Side-chain chemistry at an antibody interface with a MerR family regulator

The site considered here, on a MerR family transcriptional regulator, poses a mixed chemical problem. Tyrosines, which offer both a nonpolar ring and a hydroxyl group, lie among glutamates, glutamines and accessible backbone. A binder must therefore cover nonpolar surface while supplying partners for the polar groups it screens from water.

The target sequence is: MKQENYISIKTFCECYGIGESFVYSMYEYEILQIAYEQDEGKLHVEDLPLLEKMVRLHKELDINPEGIQAIHHLLGQVESLQEEVASLKKKLDTLK

The starting binder is an antibody Fv: VH: QVQLQQSGPRLVRPSQTLSLTCAISGDSVSKPLVAWSWIRQSPSRGLEWLGRTYYLSKWMNYYAVSVKSRITVNPDTSRNQFTLQLNSVTPEDTALYYCARSLRDRNRRRTFEYWGQGTLVTVSS VL: QSALTQPASVSGSPGQSITISCTGTSSLLVNYNSVSWYQQHPDKAPKVLLYDVSKRPSGVSSRFSGSKSGNTASLTISGLQAEDQADYHCSSLLIGQGVVFGGGTKLTVL

This is the structural model for those sequences.
Amino acid sequence: MKQENYISIKTFCECYGIGESFVYSMYEYEILQIAYEQDEGKLHVEDLPLLEKMVRLHKELDINPEGIQAIHHLLGQVESLQEEVASLKKKLDTLK
Amino acid sequence: QVQLQQSGPRLVRPSQTLSLTCAISGDSVSKPLVAWSWIRQSPSRGLEWLGRTYYLSKWMNYYAVSVKSRITVNPDTSRNQFTLQLNSVTPEDTALYYCARSLRDRNRRRTFEYWGQGTLVTVSS
Amino acid sequence: QSALTQPASVSGSPGQSITISCTGTSSLLVNYNSVSWYQQHPDKAPKVLLYDVSKRPSGVSSRFSGSKSGNTASLTISGLQAEDQADYHCSSLLIGQGVVFGGGTKLTVL
């Protein structure tokens, strides 16, 4: 596991002013992945933009972790539909 | 090679506690990020996931809503096993009970790769 | 009252391809990207065939493939063999409630 690509859950929570229980909820709801190294859970730096958005939804809009799970799920559905539309447009162009 | 070996009583009276044990070989119950679940199967309800335990920085539990008030899943690190306790059973809890380990990859606690042999538990007077 | 609906039975002849569907009864709450499929022979525990719709664990034949469209996931078995006769279960994540299973499909190989 490459150390330069990970941040500890404790460090993230200290930096963003959020309790560790919030991160564990995001893991429980399968929104993010956790690597385990040196007896602690760590976050991949590529996941930080998503987690920062989830922290903002929670802290700024008072959305609880269960609502964040629903939002994340719905966003995934939107992305899938956008990909389908792009694929169909590509197929339509090949018929011209 | 991971193996899950179940044990426990096959007959339980209504209102009593159902207790089952799942012994693990070839892996550790305390392995981080790997979930240990109980699942049951009956003709009327099919397969039902009941709950899981797993270790992150502490022991975590997540239980199905239908049994949440009556269920406990506990790890036993000294014996490398985990247990199911289901309180206040009724005949509707009669089922074939399985223990299972999650798929090893990342966040796959919802997928069960290794299963115990199954224990048929009858709840009857 | 499963959130996932499967046909009760399907049948096929050796060498044919068959498809088993798994349809969510509530498209809002079922996570169709997390569908898994299990094979269960009589008196045996289920065995995972696919996870995350289409991914095969090591040791599972490429004859088993998966897909999804809308609120329906599908398991396809190509080159049907006698030993494929079994029950097949889908499962997924139900938002807010954890893992749910479909009612199961009995496959008969004629």

All structures and binding effects described here are model predictions, and experiments might show otherwise. Numbering runs sequentially along each chain, without an antibody numbering scheme. Binder residues are labelled heavy or light, and all others belong to the target. Each design is made from the best one so far, called the template, and compared with it.

At the outset, heavy CDR-H1 and CDR-H2 lie against target Y24, Y27, I34 and Y36. Heavy R52 and heavy R110 form salt bridges with target E28 and E30, respectively, while the light chain meets a helix around target Q69 and H73.

(1) Heavy L56I, in CDR-H2, is predicted to leave binding about as it is. The leucine rests against target Y24, Y27, I34 and Y36, and isoleucine keeps all of these except Y36. A differently branched side chain of the same size apparently covers this nonpolar patch adequately. The template is unchanged.

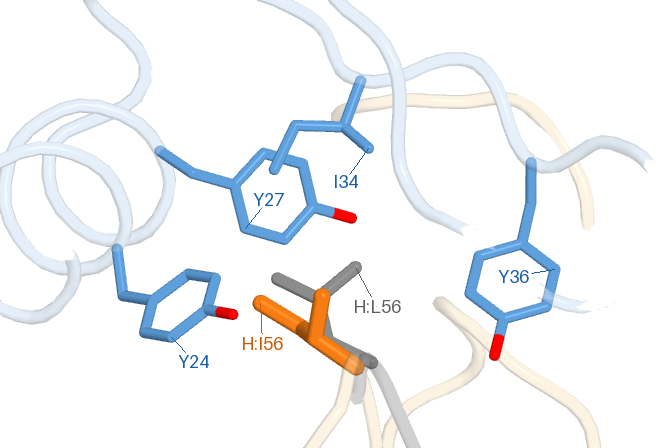
Heavy L56I is shown beside target Y24, Y27, I34 and Y36, with the old side chain in gray, the new one in orange and target residues in blue. In every panel, a dashed line is a polar contact in that particular model; the text goes by what most predictions agree on, which may be fewer bonds.

(2) Versus the template, heavy S57P + light Y32F is predicted to be about an equally good binder. In CDR-H2, serine's hydrogen bond to target Y24 gives way to proline packing against E40. Light position 32, in CDR-L1, makes no lasting contact with either ring. Elsewhere, framework residue heavy Y62 reaches target Y29, and heavy N107 leaves Q33. These gains and losses may offset one another, and neither substitution is kept.

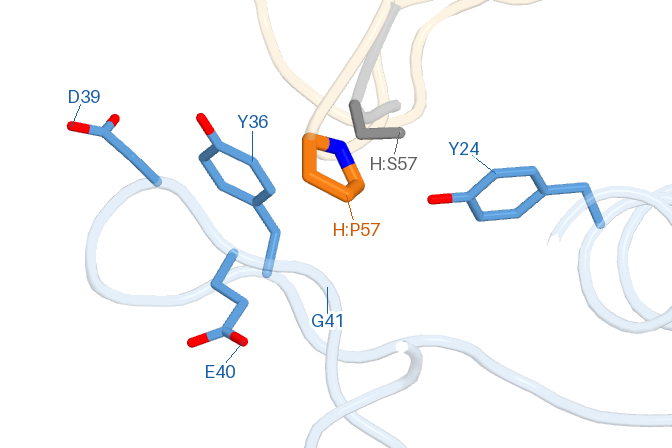
Heavy S57P is shown with target Y24, Y36, D39, E40 and G41.

(3) One would expect heavy N107P to bind far more weakly than the template. This CDR-H3 asparagine lies against target Q33, but the proline design cannot be placed reliably on the target, so its contacts are unknown. Proline restricts the backbone and removes its amide hydrogen, which may disturb the loop's shape. The asparagine stays.

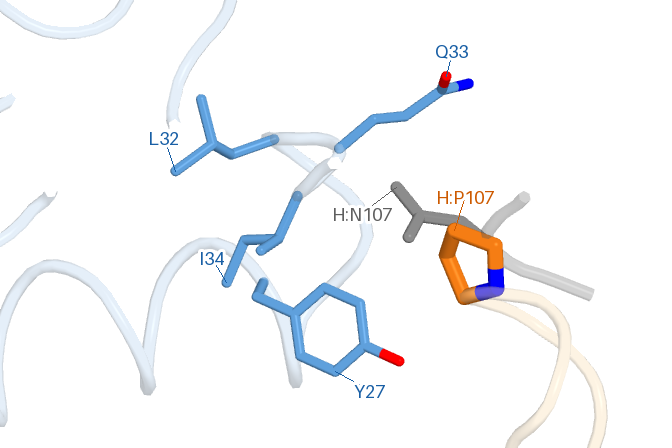
Heavy N107P is shown with target Y27, L32, Q33 and I34.

(4) With heavy L56Q + heavy R110H, predicted affinity falls sharply. No dependable model of the new complex emerges. Glutamine puts a polar amide where leucine covers the target's tyrosine patch, and histidine, shorter and mostly uncharged, is unlikely to reproduce the CDR-H3 arginine's salt bridge to target E30. Either could be responsible, and both are discarded.

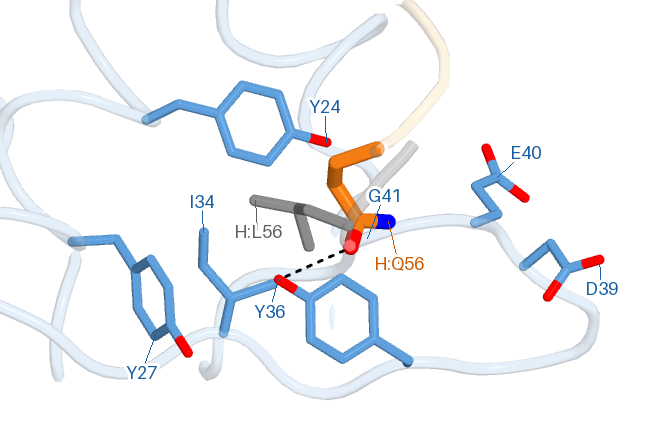
Heavy L56Q is shown among target residues including Y24, Y27, I34 and Y36.

(5) The computed affinity of heavy R106N + light L28I exceeds that of the template. In CDR-H3, arginine packs against target Q33, whereas asparagine only grazes it. In CDR-L1, leucine's packing against target L74 becomes a glancing contact with H73 and L74. Heavy Y62 gains contact with target Y29, while heavy R109 loses its hydrogen bond to the E28 backbone. These contacts do not readily explain the gain, and neither substitution can be credited alone. This design becomes the template.

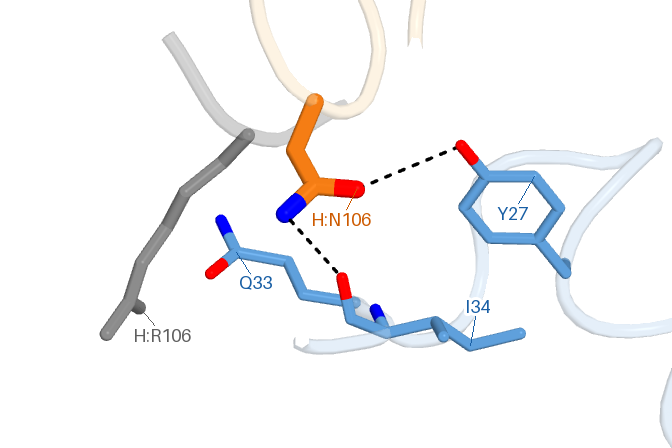
Heavy R106N is shown with target Y27, Q33 and I34.

(6) When introduced into this template, heavy M60F impairs predicted binding. Both side chains sit against target Y24 from CDR-H2, but with phenylalanine, heavy K58 loses its contact with that tyrosine, and the backbone of light S27 loses a hydrogen bond to target Q77. A rigid ring may fit less easily here than flexible methionine, which is retained.

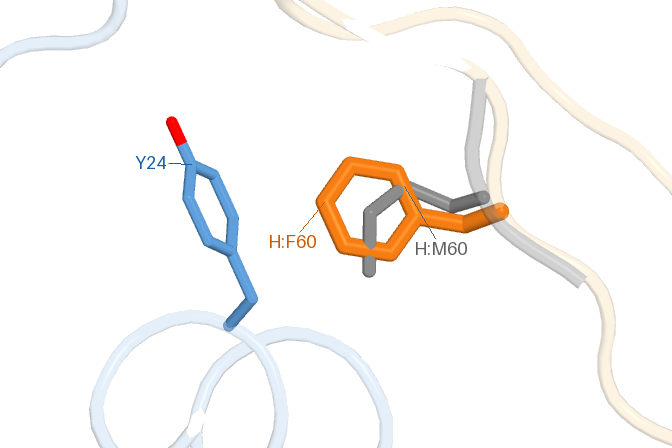
Heavy M60F is shown with target Y24.

(7) Heavy S57G, in CDR-H2, leaves modelled binding essentially unchanged. In the current template the serine only brushes target Y24, Y36, E40 and G41, and glycine is similarly peripheral to Y36 and D39. The serine hydroxyl thus seems to contribute little. The template stands.

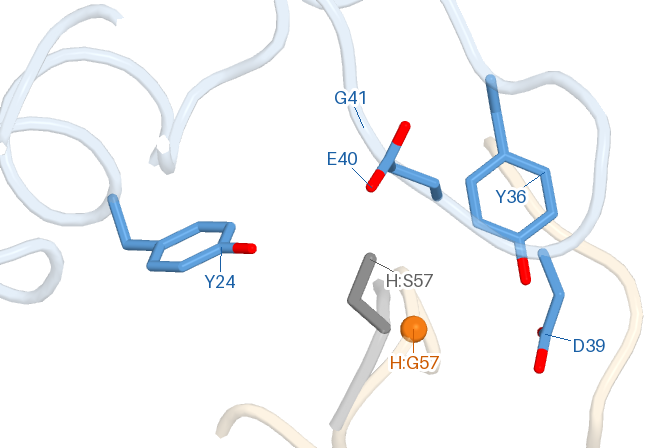
Heavy S57G is shown with target Y24, Y36, D39, E40 and G41.

(8) Against the template, heavy S57P + heavy N106R is predicted to be the weaker binder. Proline packs against target Y36, which serine only skims, but heavy L56 loses that ring. The restored arginine gives up asparagine's faint contact with target Q33 without finding a stable partner, and light S27 no longer bonds to Q77. Since the proline is tolerated in design 2, suspicion falls on the arginine, although the backgrounds differ. Neither is carried forward.

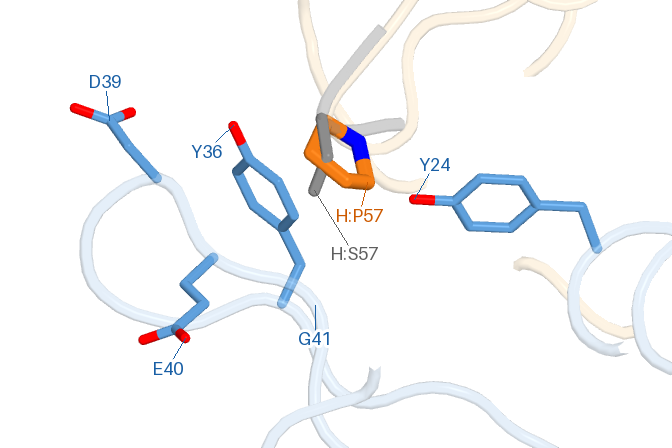
Heavy S57P is shown near target Y24, Y36, D39, E40 and G41.

(9) One would expect heavy L56P + heavy N106D to bind more weakly than the template. Proline keeps leucine's packing with target Y24 and Y27 but loses that with I34 and Y36, instead forming a hydrogen bond to Y36 through its backbone. Aspartate loses the slight contact with target Q33, while the backbone of light I28 gains a bond to H73. Reduced nonpolar coverage, or added negative charge near an acidic surface, may outweigh the new bonds. The design is set aside.

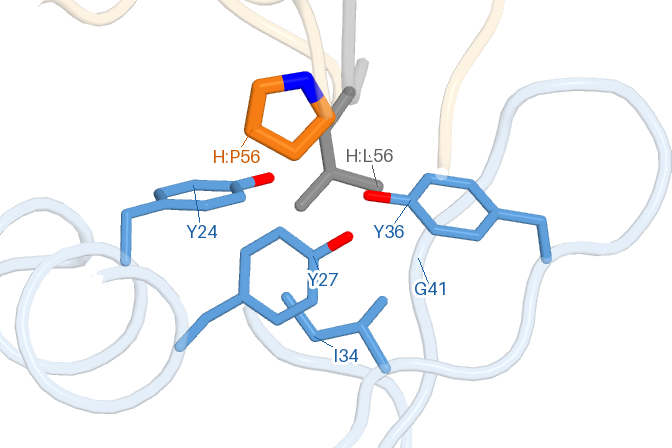
Heavy L56P is shown with target Y24, Y27, I34, Y36 and G41.

(10) With heavy K58V, affinity is expected to stay about level. Valine, like lysine, leans on target Y24, suggesting that this CDR-H2 contact needs no positive charge. Heavy R109 gains a salt bridge to target E28 and a hydrogen bond to its backbone, while heavy Y62 loses Y29. The lysine remains in the template.

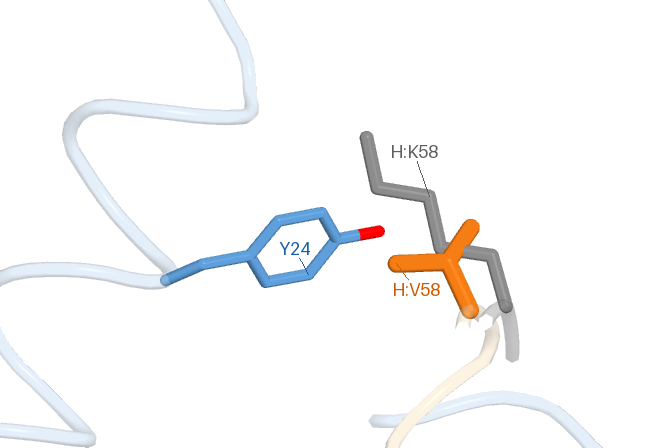
Heavy K58V is shown with target Y24.

(11) The predicted affinity conferred by heavy Y55Q trails that of the template. This CDR-H2 tyrosine only just reaches target Y36, and glutamine makes no persistent contact. Heavy L56 also loses target I34, heavy Y62 loses Y29, and heavy R109 loses a hydrogen bond to Y27. In exchange, heavy S57 bonds to target Y24, and heavy R109 gains packing and a salt bridge with E30. The ring may help to position its neighbours despite touching little itself, and it is kept.

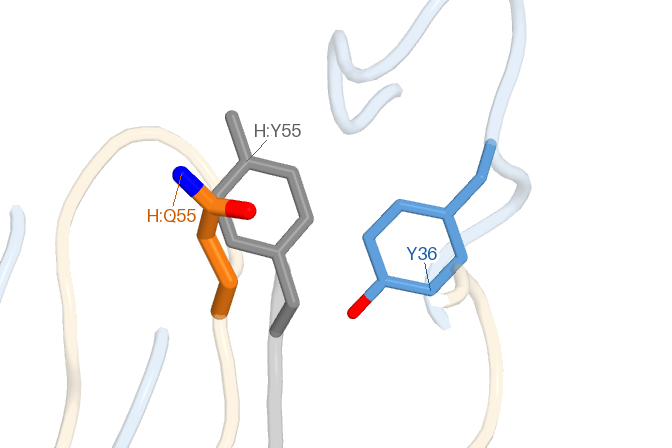
Heavy Y55Q is shown with target Y36.

(12) Introduced into the template, heavy S57N greatly improves predicted binding. Where serine makes only marginal contacts, asparagine hydrogen-bonds to target Y24 and to the backbone of G41, and also packs against G41. The backbone of heavy Y55 gains a bond to target Y36, although light S27 loses its bond to Q77. The longer side chain, with an amide that both donates and accepts hydrogen bonds, plausibly spans a gap that serine cannot. This design becomes the template.

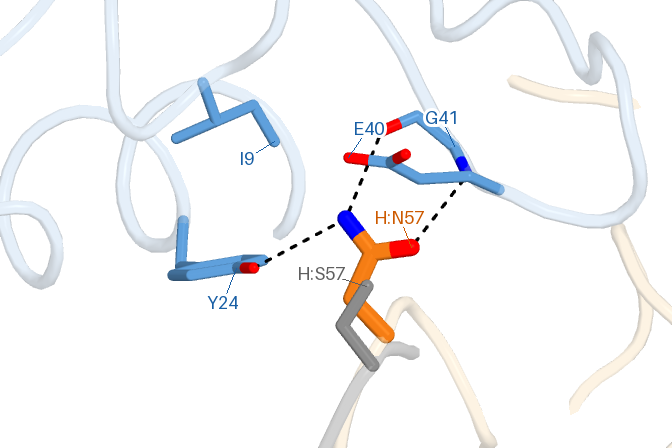
Heavy S57N is shown with target I9, Y24, E40 and G41.

(13) Heavy N57P, at the same position, greatly weakens modelled binding. Proline lies against target Y24 and Y36 but forfeits the hydrogen bonds to Y24 and G41, and the bond from heavy Y55 to target Y36 also disappears. Packing alone seems a poor replacement for this polar network, and the asparagine is retained.

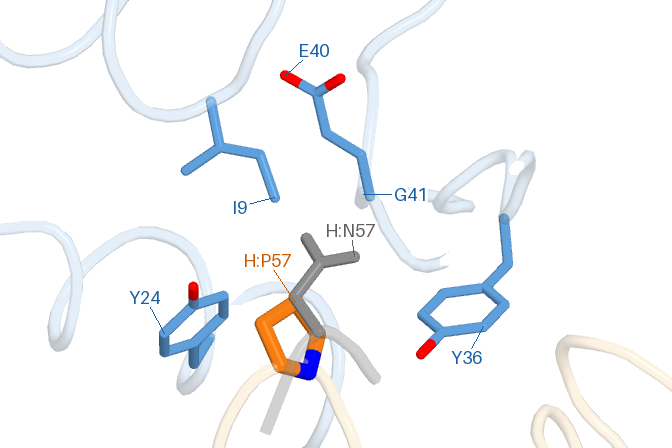
Heavy N57P is shown with target I9, Y24, Y36, E40 and G41.

(14) Relative to the template, heavy L56M + heavy N106R is computed to be the weaker binder. Methionine keeps leucine's contacts with target Y24, Y27 and I34 but not Y36. In this template, heavy N106 packs against target Q33 and hydrogen-bonds to the I34 backbone; arginine keeps the packing but bonds to Q33 instead. Heavy Y55 loses its bond to target Y36, while heavy R109 gains one to the E28 backbone. A looser hold around target I34 and Y36 may be the cause, and either substitution could contribute. Both are dropped.

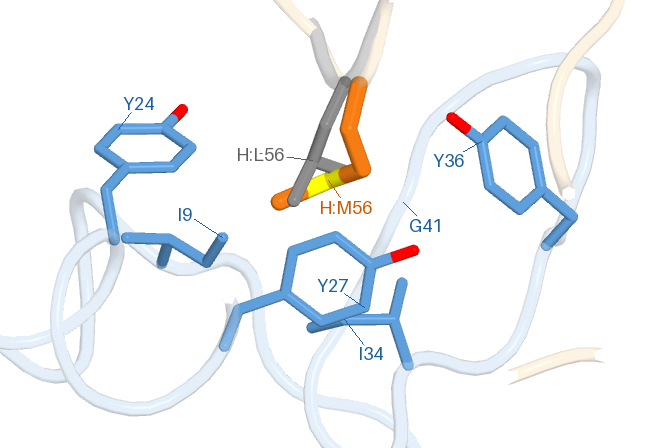
Heavy L56M is shown with target I9, Y24, Y27, I34, Y36 and G41.

(15) One would expect heavy L56I, in this newer background, to bind about as tightly as the template. Isoleucine now matches leucine's packing with target Y24, Y27, I34 and Y36. Together with design 1, this suggests that the isomers are nearly interchangeable here. Leucine stays.

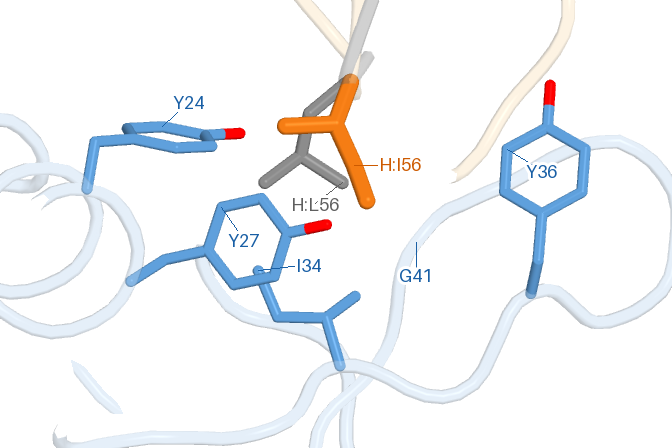
Heavy L56I is shown with target Y24, Y27, I34, Y36 and G41.

(16) The modelled affinity of light Y32I + light P57H exceeds that of the template. Isoleucine, like the tyrosine before it, only grazes target H73, and light position 57, in CDR-L2, has no steady partner before or after. New hydrogen bonds arise elsewhere, linking light N31 and the backbone of light S27 to target H73, and the backbone of heavy R109 to target E30. The benefit may be indirect, through adjusted loop positions, and cannot be assigned to either substitution alone. Both are carried forward.

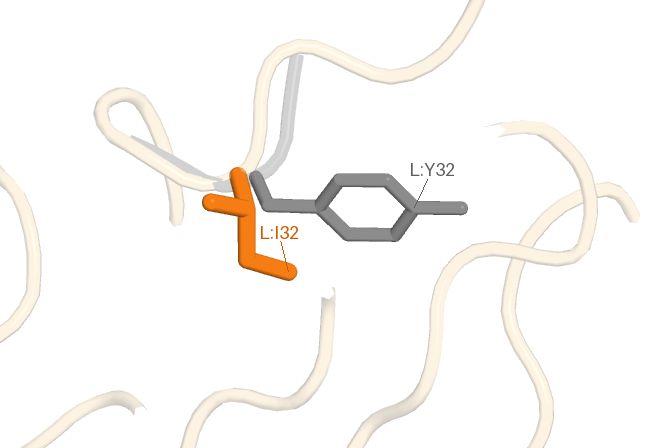
Light Y32I is shown, with no target residue close enough to be drawn.

Design 16 is the best overall and is predicted to bind far more strongly than the starting antibody, with a confidently modelled interface. It carries heavy S57N + heavy R106N + light L28I + light Y32I + light P57H.

Its sequence is: VH: QVQLQQSGPRLVRPSQTLSLTCAISGDSVSKPLVAWSWIRQSPSRGLEWLGRTYYLNKWMNYYAVSVKSRITVNPDTSRNQFTLQLNSVTPEDTALYYCARSLRDNNRRRTFEYWGQGTLVTVSS VL: QSALTQPASVSGSPGQSITISCTGTSSILVNINSVSWYQQHPDKAPKVLLYDVSKRHSGVSSRFSGSKSGNTASLTISGLQAEDQADYHCSSLLIGQGVVFGGGTKLTVL

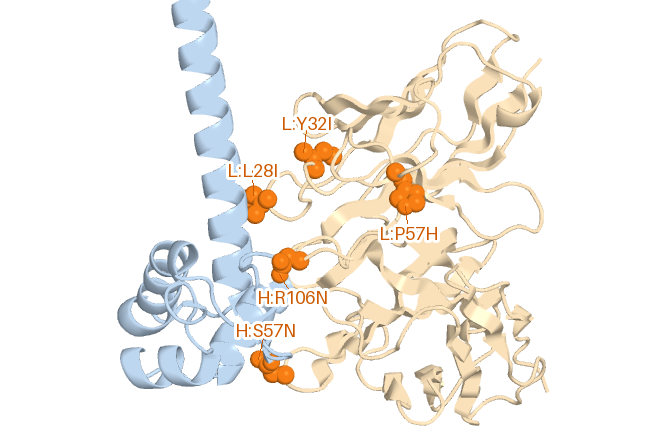
The whole final complex is shown with the target in pale blue, the binder in pale orange and the side chains that differ from the start as orange spheres.

Against this target, the predictions favor a CDR-H2 that combines nonpolar packing with well-placed hydrogen bonds. The clearest preference is for asparagine at heavy 57, linking target Y24 to the G41 backbone. Beside it, they favor leucine or isoleucine at heavy 56 to cover the tyrosine patch, tyrosine over glutamine at heavy 55, and methionine over phenylalanine at heavy 60, while heavy 58 accepts lysine or valine. Asparagine also appears preferable to arginine or aspartate at heavy 106, although that position is never changed alone.

The favored interface keeps heavy R52 and heavy R110 paired with target E28 and E30, and heavy Y54 and heavy R109 against Y27. Light S27 and light N31 hydrogen-bond to target H73, while light I95 and light G96 engage the helix around Q69. The predictions argue against proline at heavy 107 or in place of heavy N57, and against making heavy 56 polar while also removing the arginine at heavy 110.